# Side-chain swaps in a minibinder against a TPP-binding domain protein

The target is a thiamine pyrophosphate enzyme TPP-binding domain-containing protein from Pseudomonadota.

Target sequence: MMQRMACFERIRDHRDGAIVVSTYTSAFEWHRVDPDPLNFVSVGAMGQASSHALGLSIGLPDQKIILLDGDGSLLMNLSTLTTIANAAPKNLVHFVAENGTYEANGGHPTPAKGTADLAGLASAAGYLGSHTYEELSQFAVDLPDLLARPGPVFAALKVEAGDAPPLQYDYHWLHHADRRREFREAVKPLLK

Starting minibinder, 64 residues: SFNEFFDNLESYFVNNPGASLGELEALILFIKIFAGPDPTPEEYERGQKLLKRVEKRYREVEAS

The site is mostly helical. The binder's first helix lies along target Ile58 to Pro61 and reaches the target's C-terminal stretch, from Arg184 to Lys192. Its second helix covers target Phe40, His52, Leu54, Gly55 and Leu56, extending to Ala87 at one end and Phe183 and Arg184 at the other.

All structures and binding outcomes here are computational predictions, and none comes from an assay. Each design is built on the running best, initially the starting sequence.

## 1. Phe2 to Gln

Binder Phe2 opens the first helix, resting against target Arg184, Lys188 and Leu191. Swapping it for Gln is predicted to destabilize the complex, so Phe stays. The glutamine only grazes Leu191. A flexible amide probably cannot replace a ring that covers both the leucine and the aliphatic stems of the basic residues.

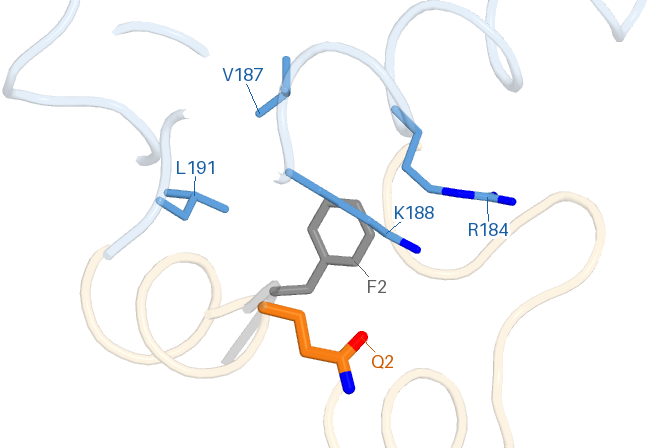
Binder Phe2 to Gln, with the old side chain gray, the new one orange, and target Arg184, Val187, Lys188 and Leu191 blue. Here and below, any dashes link polar atoms that lie close in one sampled model; the text goes by what most predictions agree on, which may be fewer bonds.

## 2. Glu23 to Trp

In the second helix, binder Glu23 touches target Ala87. Trp here is predicted to destabilize the complex and is dropped. The indole settles on target Thr83, while binder Ala26 and Leu27 lose their contacts with target Leu54 and Ile58. Its bulk may prop the helix away from that hydrophobic patch.

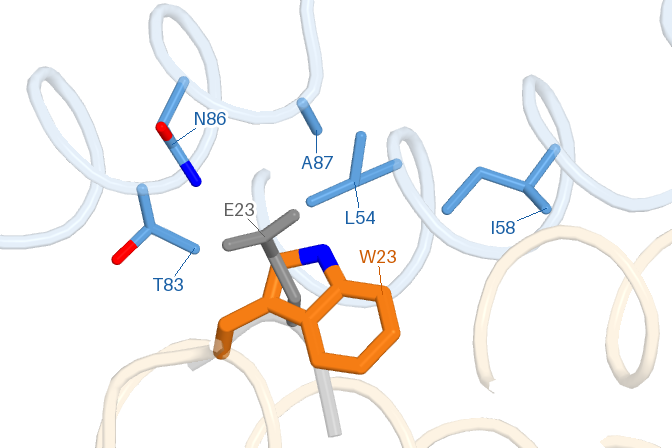
Binder Glu23 to Trp, with target Leu54, Ile58, Thr83, Asn86 and Ala87.

## 3. Leu9 to Arg and Gly22 to Ser

Binder Leu9, in the first helix, sits against target Ile58 and Gly59, while Gly22, in the second, brushes target Thr83. Together the swaps are predicted to destabilize the complex severely, and neither is kept.

The pose shifts. Arg9 leaves Ile58 and hydrogen bonds to the Gly59 backbone, Ser22 bonds to target Asn86, and binder Phe2 comes off target Arg184 and Lys188. The new hydrogen bonds apparently do not repay the lost packing, though either swap could be responsible.

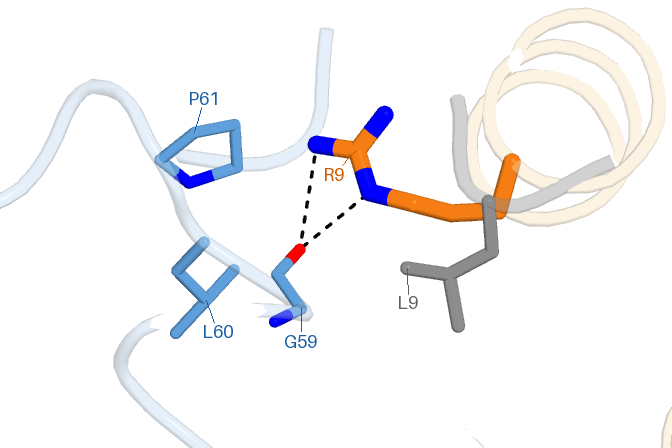
Binder Leu9 to Arg near target Gly59, Leu60 and Pro61, with the old binder laid onto the new pose.

## 4. Ser1 to Tyr

The binder's N-terminal Ser1 shares a main-chain hydrogen bond with target Lys192. With Tyr, the prediction is a large destabilization, so Ser remains. The ring lies on target Lys188, Leu191 and Lys192, and binder Phe2 loses Lys188 and Leu191. The neighboring aromatics seem to compete for one surface.

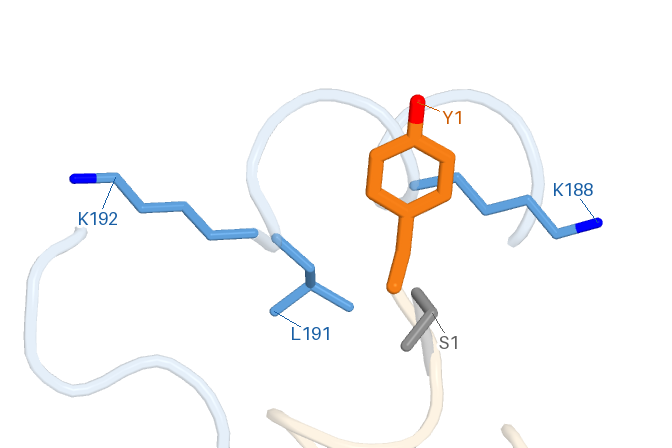
Binder Ser1 to Tyr, beside target Lys188, Leu191 and Lys192.

## 5. Phe2 to Tyr and Ser20 to Asn

Binder Phe2 contacts target Arg184, Lys188 and Leu191, and Ser20, in the loop before the second helix, just reaches target Thr83. The pair is predicted to stabilize the complex, and this design becomes the running best.

Tyr2 keeps a ring against Arg184 and Lys188 and adds a hydrogen bond to the Arg184 backbone. Asn20 remains as peripheral as the serine. The new bond is a tempting explanation, but this design cannot separate the swaps.

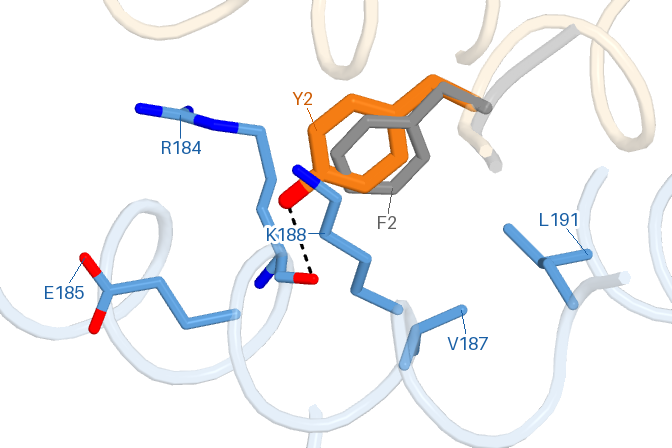
Binder Phe2 to Tyr, with target Arg184, Glu185, Val187, Lys188 and Leu191.

## 6. Phe5 to Ile

From the first helix, binder Phe5 meets target Gly59, Leu60 and Leu191. Ile is predicted to stabilize the complex and joins the running best.

Ile5 holds both leucines but gives up Gly59. Binder Phe30 now touches that glycine instead of target Phe40 and His52, and binder Leu29 gains target Ser51. The smaller hydrophobe plausibly gives the second helix room to settle.

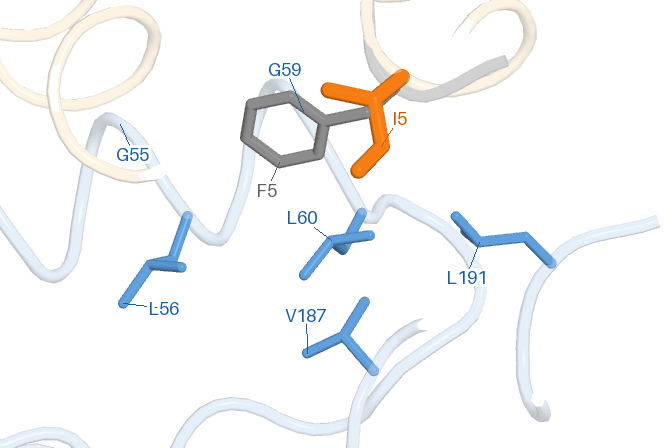
Binder Phe5 to Ile, among target Gly55, Leu56, Gly59, Leu60, Val187 and Leu191.

## 7. Ala26 to Thr and Gly36 to Trp

Binder Ala26 faces target Leu54 from the second helix, and Gly36, in the following loop, skims target Arg184. Predicted stability is essentially unchanged by these swaps, so the running best stands.

Thr26 still meets Leu54, and Trp36 finds target Ala177 and Arg180. However, binder Leu27 loses target Ile58, and Leu29 loses target Ser51 and His52. Gains at the rim may cancel losses nearer the center.

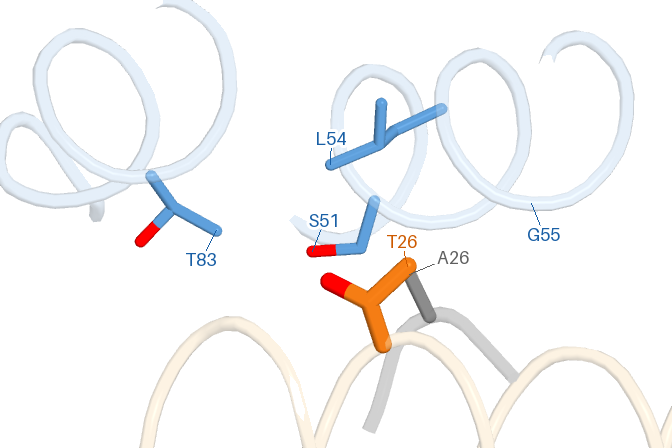
Binder Ala26 to Thr, facing target Ser51, Leu54, Gly55 and Thr83.

## 8. Asn8 to Met and Tyr12 to Arg

On the binder's first helix, Asn8 hydrogen bonds to the backbone of target Gly59 and touches Pro61, while Tyr12 covers target Ile58. This design is predicted to destabilize the complex strongly and is set aside.

Met8 makes only glancing contact, and Arg12 finds no lasting partner. Methionine cannot supply the amide's hydrogen bond, and arginine is a poor cover for isoleucine, so both losses may contribute.

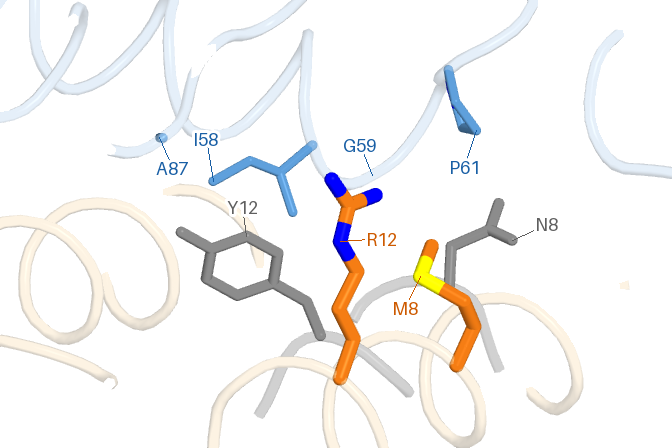
Binder Asn8 to Met and Tyr12 to Arg, with target Ile58, Gly59, Pro61 and Ala87.

## 9. Tyr12 to Ile and Asp38 to Tyr

In the running best, binder Tyr12 lies on target Ile58, and Asp38, in the loop after the second helix, forms a salt bridge with target Arg184. A large destabilization is predicted for the pair, and both swaps are discarded.

Ile12 retains Ile58. Tyr38 leans on target Arg181 and Arg184 but has no charge to offer them. The missing salt bridge is a likely cost, although the smaller residue at position 12 may also matter.

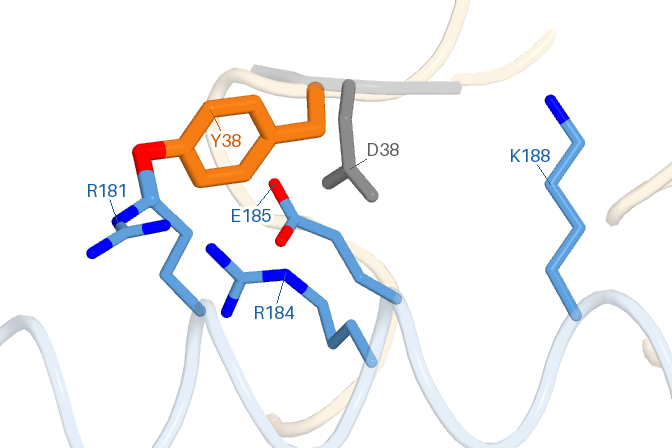
Binder Asp38 to Tyr, near target Arg181, Arg184, Glu185 and Lys188.

## 10. Asn20 to Tyr and Asp38 to Asn

Both positions are in binder loops, with Asn20 lightly touching target Thr83 and Asp38 paired with target Arg184. The swaps are predicted to destabilize the complex and are not carried forward.

Tyr20 has no consistent target contact, and Asn38 merely brushes target Arg181 and Arg184. Since Asn has roughly the shape of Asp, this again suggests that the charge matters, though position 20 changes too.

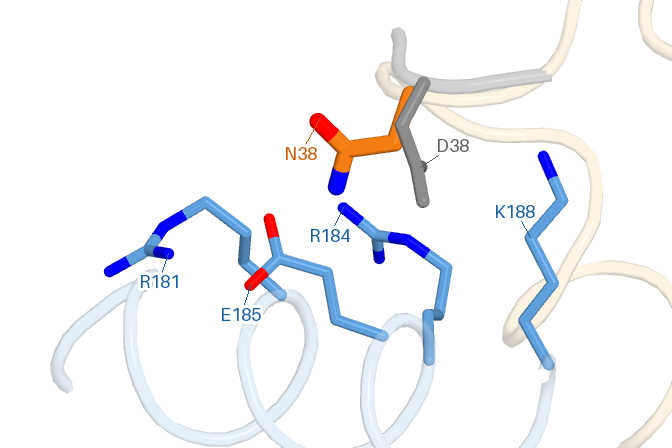
Binder Asp38 to Asn, near target Arg181, Arg184, Glu185 and Lys188.

## 11. Leu9 to Phe and Phe30 to Tyr

Binder Leu9 contacts target Ile58 and Gly59, and Phe30, on the second helix, lies across target Gly55, Leu56, Gly59 and Leu60. Enlarging both is predicted to destabilize the complex sharply, leaving the running best as it is.

Phe9 keeps the leucine's partners. Tyr30 moves toward target Phe40 and hydrogen bonds to the His52 backbone, while binder Ile33 loses target Leu56 and Phe183. Crowding over the glycines or the cost of burying a hydroxyl could explain the result.

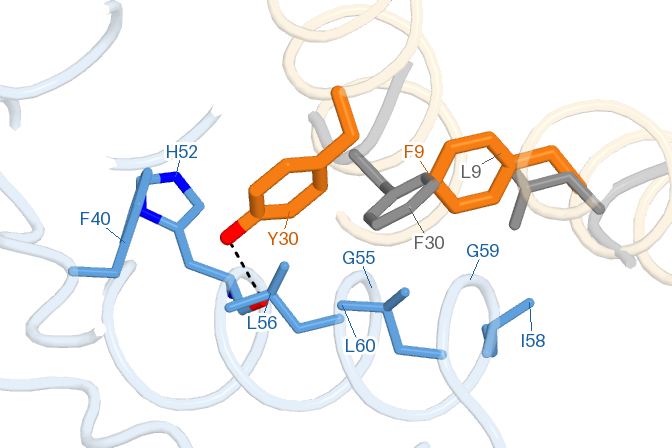
Binder Phe30 to Tyr and Leu9 to Phe, with target Phe40, His52, Gly55, Leu56, Ile58 and Gly59.

## 12. Ala26 to Glu

The methyl group of binder Ala26 rests on target Leu54. Glu is predicted to destabilize the complex greatly, so Ala stays. The glutamate turns to target Ser51, binder Leu27 loses target Ile58, and binder Glu23 loses a hydrogen bond to target Asn86. A long, charged side chain probably fits poorly in this close, largely nonpolar spot, which can accommodate the compact Thr of design 7.

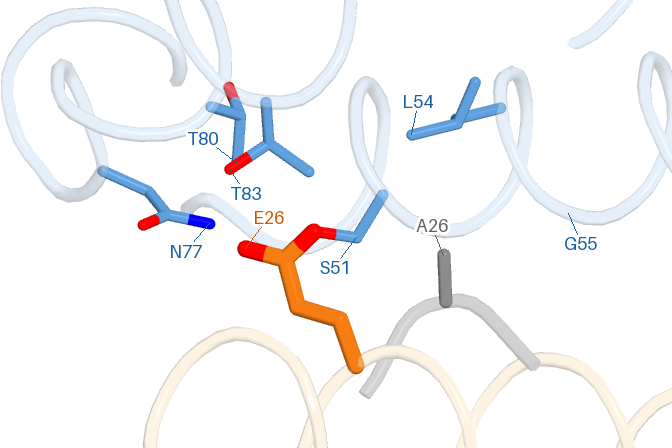
Binder Ala26 to Glu, with target Ser51, Leu54, Gly55, Asn77, Thr80 and Thr83.

## 13. Pro39 to Val

Binder Pro39 sits in the loop before the third helix, with no persistent target contact. The swap to Val is predicted to stabilize the complex, giving a new running best.

Val39 only grazes target Arg184, and binder Tyr2 regains its packing against that arginine. These small changes do not clearly explain the gain. Removing the proline may let the loop adjust.

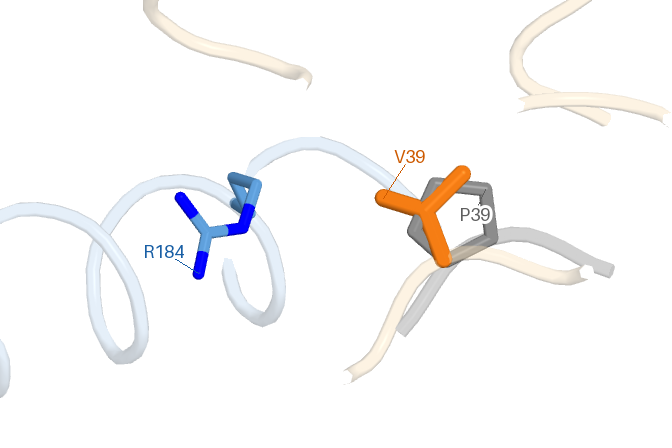
Binder Pro39 to Val, beside target Arg184.

## 14. Asn20 to Val and Phe34 to Asn

Binder Asn20 skims target Thr83, and Phe34, late in the second helix, lies against target Arg184. The combination is predicted to destabilize the complex heavily and is dropped.

Val20 remains marginal, while Asn34 makes only faint contact with target Phe40, Leu56, Phe183 and Arg184. Trading a ring for a small amide in these hydrophobic surroundings is the likelier cause, although it is not tested alone.

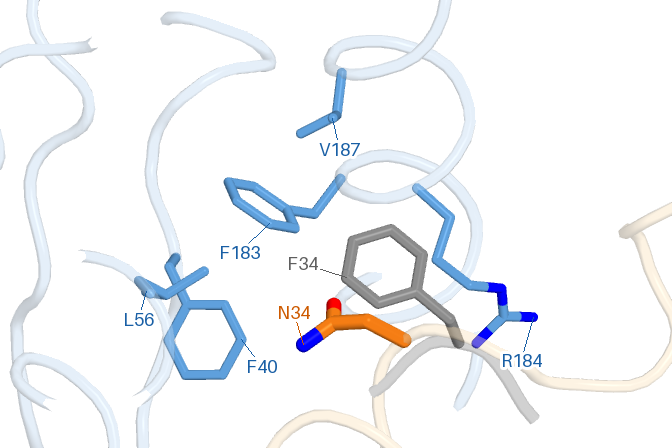
Binder Phe34 to Asn, among target Phe40, Leu56, Phe183, Arg184 and Val187.

## 15. Tyr2 to Phe

Binder Tyr2 covers target Arg184, Lys188 and Leu191 and hydrogen bonds to the Arg184 backbone. Returning to Phe leaves predicted stability about level, and Tyr is retained. Phe2 keeps the same packing without the bond. Taken with the Gln of design 1, this suggests that the ring matters more than its hydroxyl.

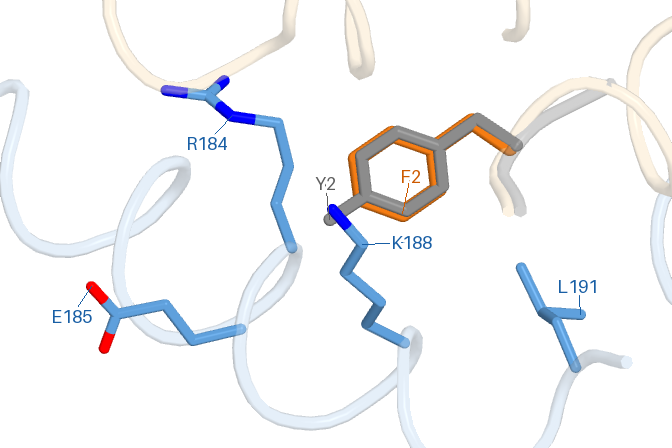
Binder Tyr2 to Phe, with target Arg184, Glu185, Lys188 and Leu191.

## 16. Asn20 to Ser

Binder Asn20 is just within reach of target Thr83. Restoring Ser is predicted neither to stabilize nor to destabilize the complex appreciably, so Asn stays. The serine makes the same slight contact. Either swap from design 5 can thus be undone alone in this background, and neither can claim that earlier gain.

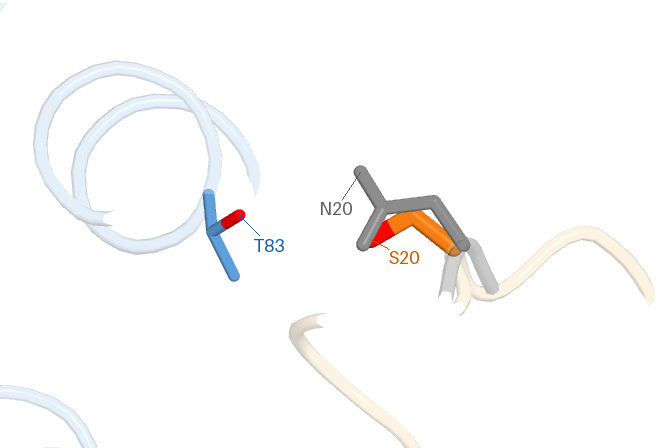
Binder Asn20 to Ser, beside target Thr83.

## 17. Glu4 to Gln

On the first helix, binder Glu4 touches target Leu191 and Lys192, hydrogen bonds to the Lys192 backbone, and sits near the like charge of target Asp62. Gln makes little difference to predicted stability and is not adopted. It preserves the packing and the bond while removing the charge, so any repulsion from Asp62 is probably minor.

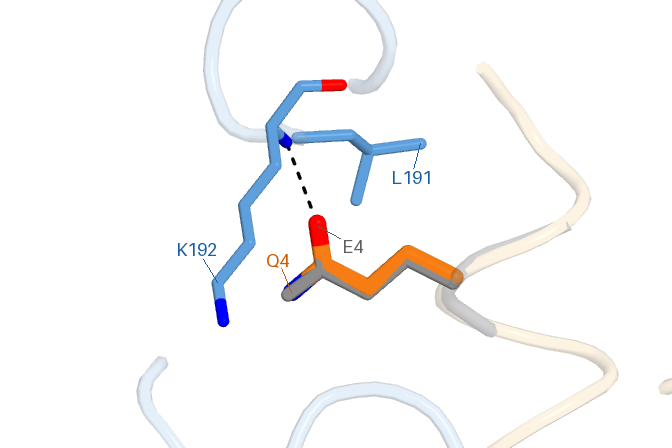
Binder Glu4 to Gln, with target Leu191 and Lys192.

## The overall best design

Design 13 is the best of the series. It carries Phe2 to Tyr, Phe5 to Ile, Ser20 to Asn and Pro39 to Val. Together these are predicted to stabilize the complex greatly relative to the start, and the interface is modelled with confidence.

Final sequence: SYNEIFDNLESYFVNNPGANLGELEALILFIKIFAGPDVTPEEYERGQKLLKRVEKRYREVEAS

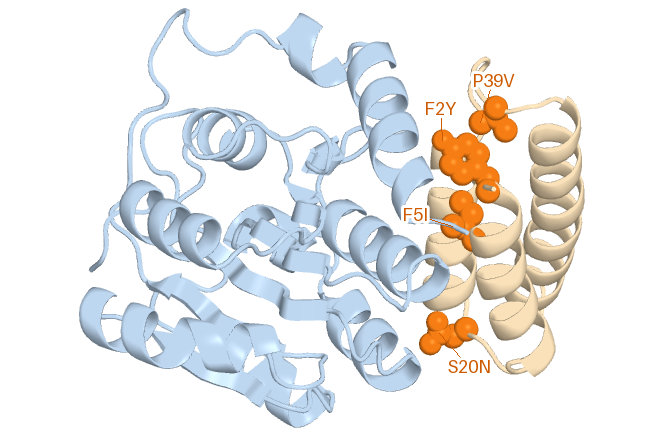
The whole final complex, with the target pale blue, the binder pale orange, and side chains that differ from the start as orange spheres.

## What this target wants from a binder

The predictions favor closely fitted hydrophobic side chains over target Leu54 to Leu60. On the binder, that means Ile rather than Phe at position 5 and a small residue at 26. Leu9, Tyr12 and Phe30 also cover this patch, and Asn8 bonds to its backbone, though the support for these comes from paired swaps. Binder Leu27, Leu29 and Ile33 extend the modelled interface but are never varied.

At the target's C-terminal end, the predictions favor an aromatic ring at binder position 2, with a small Ser before it and either Glu or Gln at 4. Paired swaps suggest keeping Phe34 against target Arg184 and a negative charge at binder position 38 to pair with it. Val is preferred to Pro at 39 for uncertain reasons, and position 20 accepts Ser or Asn.

The swaps to avoid, by these predictions, put bulky rings at binder positions 1 or 23, a long charged residue at 26, or polar groups in place of interface hydrophobes. An added hydrogen bond or rim contact is no assurance of a gain when the neighboring packing is lost.